Q: A tryptophan sits among arginines on one helix of this site, in the UPF0102 protein J421_3528 from Gemmatimonadota.

The target is: MTDVRQGTGALGERVAARWLLRHGWTIVAHRFRSGHRDLDLVARRGADVAFVEVKARRGLGFGDPVEAVGWRKRRELVRSAWVWIDRCGRPGEAYRFDVIGVLLTRSGARIRHVEHAFDVPARC

The starting minibinder is: MKDKEIEFFFEGGKDIPAYKFFKAARKLLELEKNGADPKEIKKAYKEYKKRKKELEKSDPDLIELVIEIAIVAVEQ

Computed backbone of the complex, before any changes:
Amino acid sequence: MTDVRQGTGALGERVAARWLLRHGWTIVAHRFRSGHRDLDLVARRGADVAFVEVKARRGLGFGDPVEAVGWRKRRELVRSAWVWIDRCGRPGEAYRFDVIGVLLTRSGARIRHVEHAFDVPARC
Amino acid sequence: MKDKEIEFFFEGGKDIPAYKFFKAARKLLELEKNGADPKEIKKAYKEYKKRKKELEKSDPDLIELVIEIAIVAVEQ
């Protein structure tokens, strides 16, 4: 077998990307570099664009890998989102942040997708 | 934030080829890790190949992802 081992975070991002594809999203960026905090995934579905934060853990089968994104991290992510929007956005698109929690267990992977976890505020 | 958890292989109903391959991969990896009887490993390897081929027909891009999930499962 080729070496397919990756860190928990990288595996979680691939699981989340596959989840998004299954639900009609297209992944338009992975680990988007803006000069600020990287965006884990950027996904488009029709006129909707979701900036997706991925939280992955190896689990004992309990606990919620999804946790609140602190205000400093939100601020950094919003700055990065506007860099993406300036480069790649289209008129009429709606923007939001989602969080996808991935719990890697003996029975596979468990997904918790929090849609509209927080807004992309208007640029001041 | 919600209490709901959804199994990746089962959300939306029927991801049966991927789940069958996951189980076959996990079983093979466990037997190899534990130094099981070569006849058991050979039987598990046949099942692994069967389920891999079935998944390749429907979604070949899942092969490596499922293997990685199975590796993590066996490590726990």

How are swaps in the binder judged?

A: Each variant is compared with the baseline, the best design so far. Structures and outcomes alike are computed, so gains and losses reflect predictions and no measured binding.

Q: Binder Glu7 pairs with target Arg110, Phe8 nestles among target Val15, Arg18, Trp19, Ala109 and Ile111, and Ala73 meets target Arg106. What does E7D+F8D+A73T do?

A: It brings a large predicted loss. The binder shifts, Asp7 moves to target Trp19, and Asp8 makes little contact. A carboxylate probably cannot replace a ring in that greasy patch.

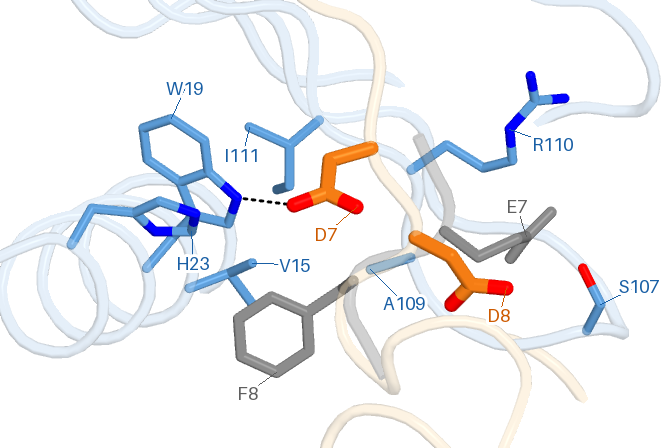
F8D and E7D near target Val15, Trp19 and Ile111, with old side chains gray, new ones orange and target residues blue. Dashes in these pictures mark polar contacts in a single prediction; a bond that most other predictions lack is treated as absent in the text.

Q: And F9N+E11Y+L62A? Phe9 grazes the target, Glu11 touches target Trp19, Arg22 and His23, and Leu62 leans on target Arg18.

A: A predicted loss. All three replacements make scant contact, and binder Phe8 leaves target Val15, suggesting the disturbance spreads.

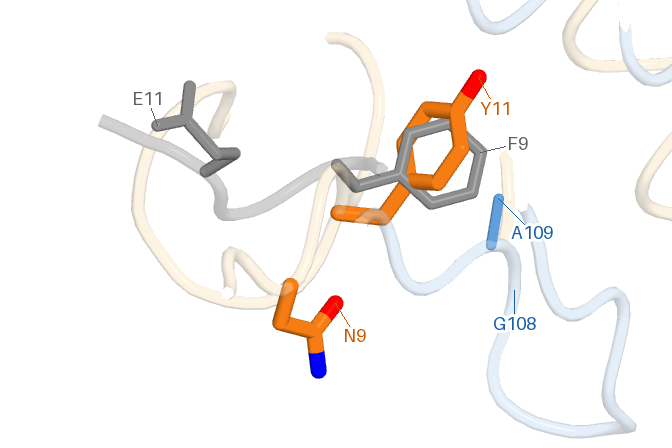
E11Y and F9N near target Gly108 and Ala109, with the old binder overlaid on the new pose.

Q: In E32R+E68D, Glu32 has no steady partner, while Glu68 touches target Val4, Gln6 and Leu11 and pairs with Arg14. What happens?

A: A predicted gain puts both swaps in the baseline. The shorter Asp68 keeps the salt bridge and hydrogen-bonds to target Gln6, which may help. Arg32 finds no partner, but neither swap is tested alone.

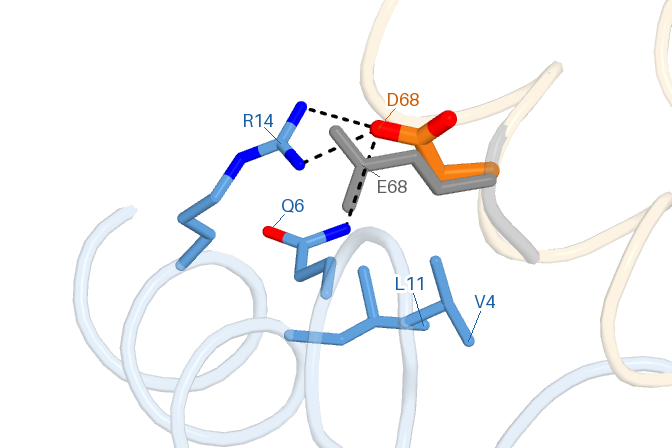
E68D among target Val4, Gln6, Leu11 and Arg14.

Q: What about D3E+E7F+E75Q? Asp3's backbone bonds to target Arg112, Glu7 rests on target Arg110, and Glu75 pairs with target Arg58.

A: The result is a predicted loss. Gln75 keeps a hydrogen bond without the charge pairing. The pose moves, and Phe7 takes over binder Ile6's backbone bond to target Ile111, suggesting the loop slips out of register.

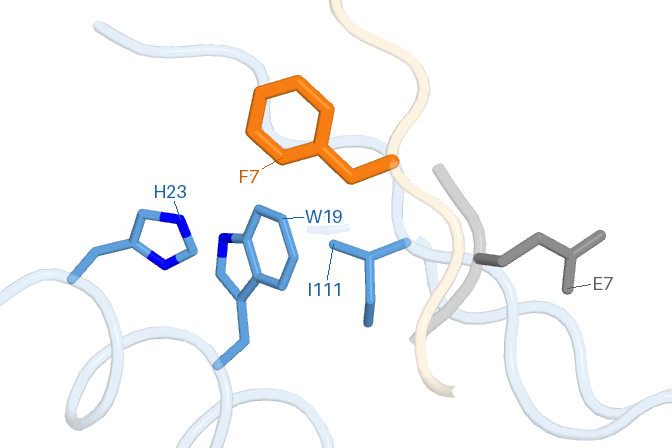
E7F near target Trp19, His23 and Ile111, with the old binder overlaid on the new pose.

Q: And D3E+K4G+E7F, where Lys4 only brushes target Ile111 and Arg112?

A: This also gives a predicted loss. Glu3 pairs with target Arg112 and Phe7 bonds to target Ala109 through its backbone, but binder Phe8 loses target Ile111. Glycine may loosen the loop.

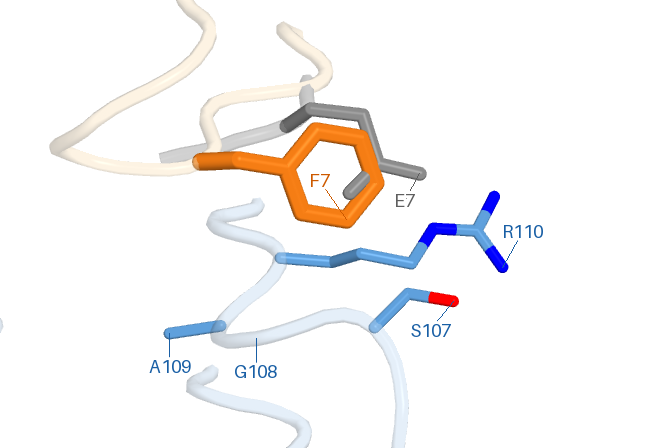
E7F beside target Ser107, Ala109 and Arg110.

Q: Binder Phe22 covers target Ser107 and Gly108, and Glu75 still pairs with target Arg58. How does F22M+E75Q fare?

A: The predicted loss is large. Both replacements nearly lose touch with those partners. A flat ring probably covers that target loop better than flexible methionine, though the missing salt bridge may matter too.

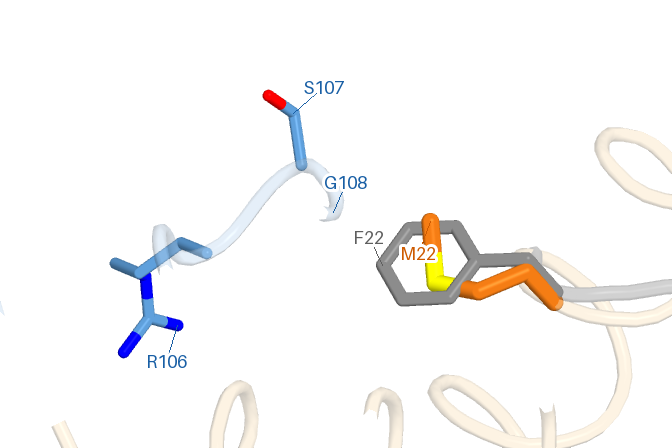
F22M beside target Arg106, Ser107 and Gly108.

Q: What of E7F+F10Q+L62F? Glu7 lies on target Arg110, Phe10 skims target Arg22, and Leu62 meets target Arg18.

A: It yields a predicted gain and becomes the baseline. Phe7 spans target Ser107 and Arg110, Gln10's backbone bonds to target Arg22, and binder Phe62 rests on target Arg18. Rings can lie favorably against arginine, but E7F also appears in losing variants, so the credit belongs to the combination.

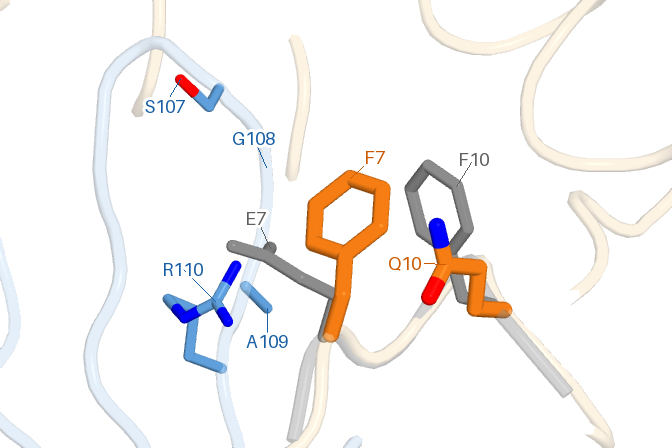
E7F and F10Q with target Ser107, Ala109 and Arg110.

Q: Binder Glu5 touches the target's own Phe62 and pairs with its Arg110, while binder Lys53 has no steady contact. What follows from E5Q+K53A?

A: The prediction is essentially unchanged, and the baseline stays. Gln5 settles against target Arg112, so that salt bridge seems dispensable.

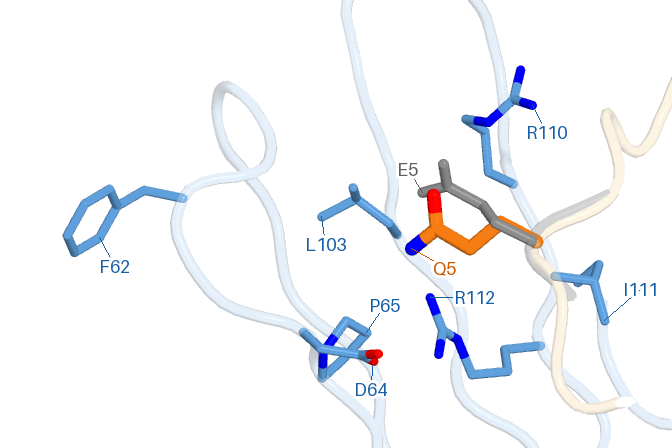
E5Q near target Phe62, Arg110 and Arg112.

Q: And I16V+E64W? Ile16 and Glu64 only graze target Arg22 and Arg14, respectively.

A: A predicted loss follows. Neither replacement gains a real contact, so local contacts don't explain it. Elsewhere, binder Phe7 loses target Arg110.

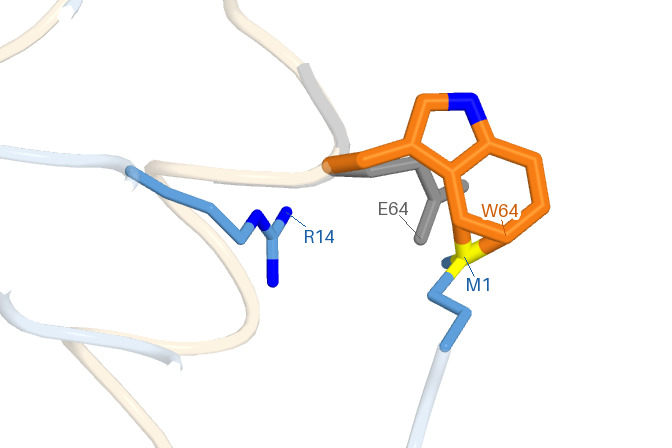
E64W with target Met1 and Arg14.

Q: Binder Arg26 bonds to target Arg106's backbone, Glu30 pairs with its side chain, and Asp68 pairs with target Arg14. What does R26H+E30Y+D68E give?

A: It gives a predicted loss. His26 and Glu68 preserve their links, but Tyr30 has no steady partner, making the lost salt bridge a plausible cause.

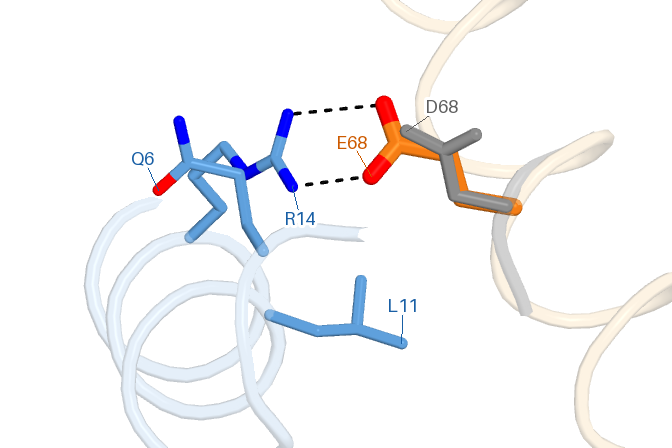
D68E beside target Gln6, Leu11 and Arg14.

Q: How about E11A+E30Q, with Glu11 now against target Arg22 and Glu30 paired with target Arg106?

A: Again there is a predicted loss. Ala11 hardly reaches its partner, and Gln30 offers only a hydrogen bond. This fits a preference for an acid at position 30 without isolating it.

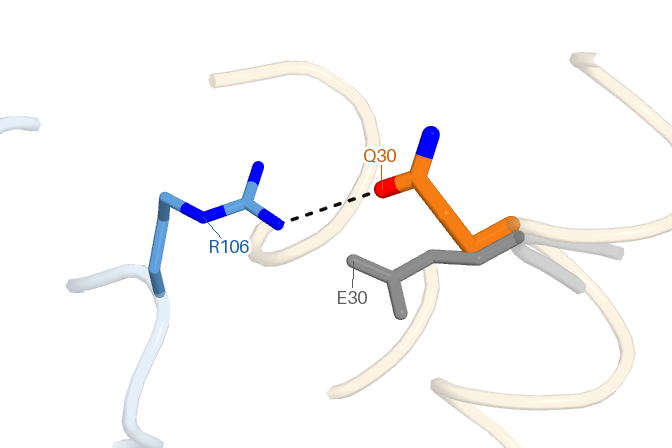
E30Q beside target Arg106.

Q: In D3N+R26K+I69A, Asp3 touches target Arg112 and Val114, Arg26 bonds to target Arg106, and Ile69 sits on target Val15 and Gly108. The outcome?

A: A large predicted loss. The binder cannot be placed reliably, so its new contacts are unknown. Removing Ile69's hydrophobic bulk is one possible cause.

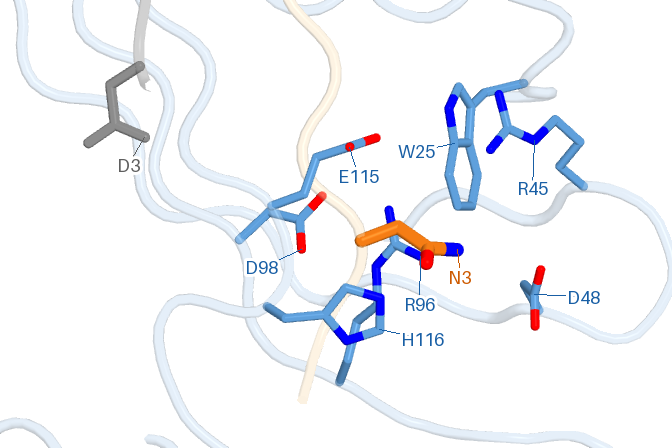
D3N with target Trp25, Glu115 and His116, the variant overlaid on the earlier design's pose.

Q: Binder Gln76 bonds to the backbones of target Gly59 and Leu104. What if it changes along with Asp3 and Glu5, which lie by target Arg112 and Arg110, in D3W+E5F+Q76T?

A: That produces a predicted loss. Trp3 meets target Val66 and Arg112, and Phe5 meets target Arg110, but Thr76 seems too short to keep those hydrogen bonds.

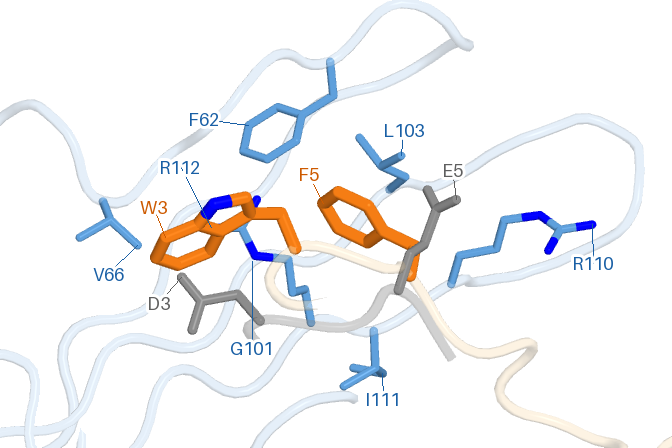
D3W and E5F near target Val66, Arg110 and Arg112.

Q: And F8A+R26E? Phe8 fills the patch around target Trp19, and Arg26 holds target Arg106's backbone.

A: Here the predicted loss is large. Ala8 keeps only the backbone bond to target Ala109, and Glu26 scarcely contacts target Arg106. Lost ring packing and a lost hydrogen-bond donor probably both contribute.

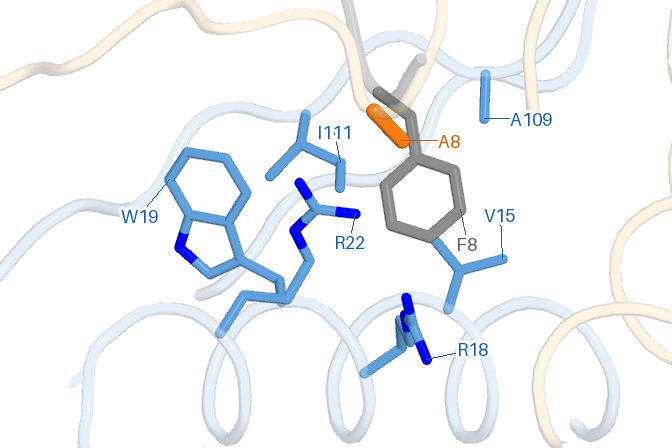
F8A among target Val15, Arg18, Trp19 and Ile111.

Q: What about E5Y+V74W+Q76V? Glu5 pairs with target Arg110, Val74 brushes target Arg106, and Gln76 bonds to target Gly59 and Leu104.

A: It comes out as a predicted loss. Tyr5 spreads across target Pro65, Leu103 and nearby residues, while Trp74 adds little. Val76 makes contact, but its side chain cannot hydrogen-bond, which may outweigh the extra packing.

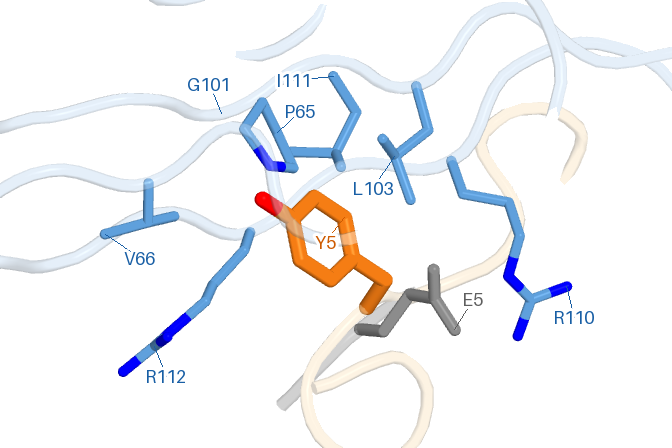
E5Y among target Pro65, Leu103, Arg110 and Arg112.

Q: Binder Ile6 rests on target Trp19 and shares a backbone bond with target Ile111. What happens in E5Q+I6N+G13P, which also changes Glu5 at target Arg110 and the unengaged Gly13?

A: The variant shows a predicted loss. Asn6 gives up both contacts, Gln5 makes little, and Pro13 stays unengaged. Polar asparagine probably suits the tryptophan poorly, though proline could also reshape the loop.

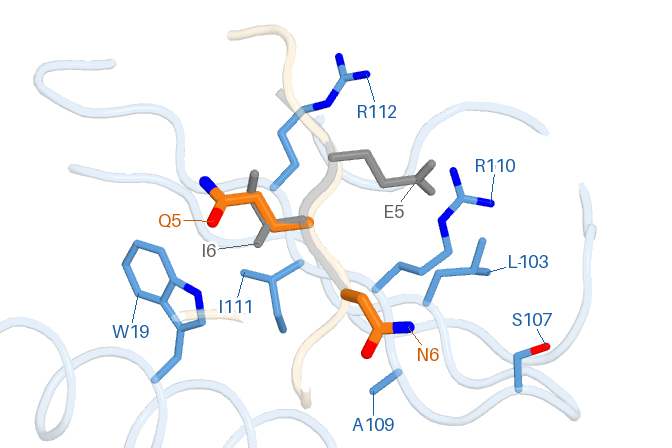
E5Q and I6N near target Trp19, Arg110 and Ile111.

Q: And F7D+F22H+L65I? Both phenylalanines touch target Ser107, and Leu65 spans target Arg14, Val15 and Arg18.

A: A large predicted loss results. Asp7 pairs with target Arg110 and His22 bonds to target Ser107's backbone, while Ile65 loses target Val15. The new polar links apparently cannot repay the lost packing.

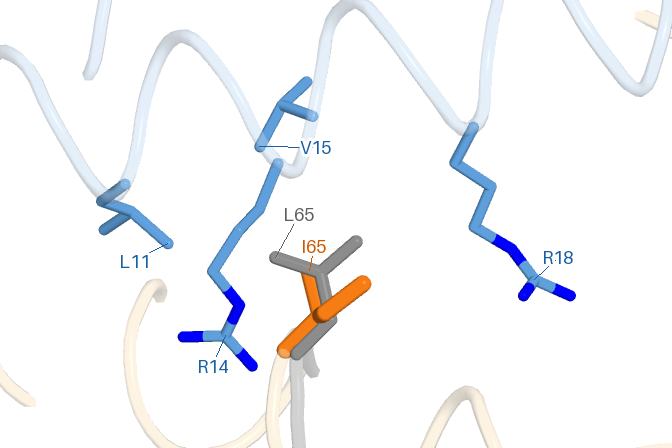
L65I beside target Arg14, Val15 and Arg18.

Q: Binder Phe9 lies on target Gly108, and binder Phe62 on target Arg18. How does F9Y+F62W do?

A: It suffers a large predicted loss. Tyr9 leaves target Gly108, and Trp62 extends to target Arg22, which binder Phe8 and Glu11 stop resting against. The bigger ring may crowd the loop.

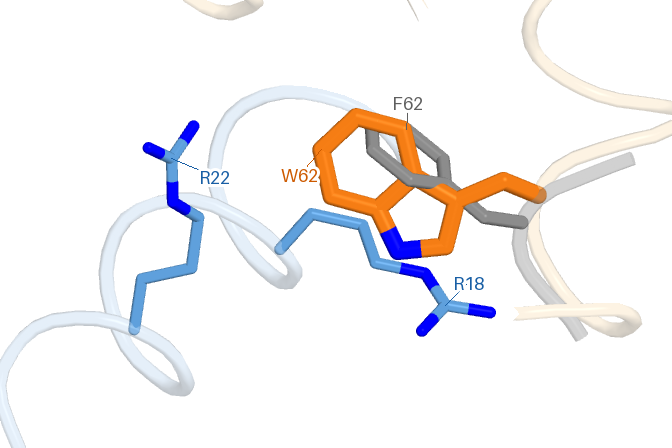
F62W beside target Arg18 and Arg22.

Q: Which design is best overall?

A: The one carrying E7F+F10Q+E32R+L62F+E68D, a large predicted gain over the start with a confidently modelled interface.

Its sequence is: MKDKEIFFFQEGGKDIPAYKFFKAARKLLELRKNGADPKEIKKAYKEYKKRKKELEKSDPDFIELVIDIAIVAVEQ

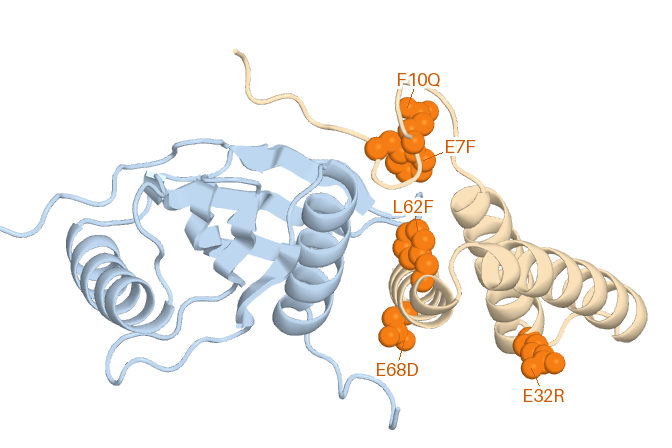
The whole final complex, with the target pale blue, the binder pale orange and side chains that differ from the start as orange spheres.

Q: What does this target want from a binder?

A: The predictions favor a hydrophobic core with polar edges, though grouped swaps leave individual roles inferred. In the binder's loop, that means Ile6 and Phe8 against target Trp19, with backbone bonds to target Ile111 and Ala109. Binder Phe7, Phe9 and Phe22 cover target Ser107 and Gly108, binder Leu65 and Ile69 cover target Val15, and binder Phe62 lies on target Arg18.

Around these, the predictions favor acids at binder positions 30, 68 and 75, facing target Arg106, Arg14 and Arg58, and long hydrogen-bond donors at 26 and 76 that reach the target's backbone. They disfavor small or polar replacements in the core, enlarging the rings at 9 and 62 together, and trading edge bonds for bulk.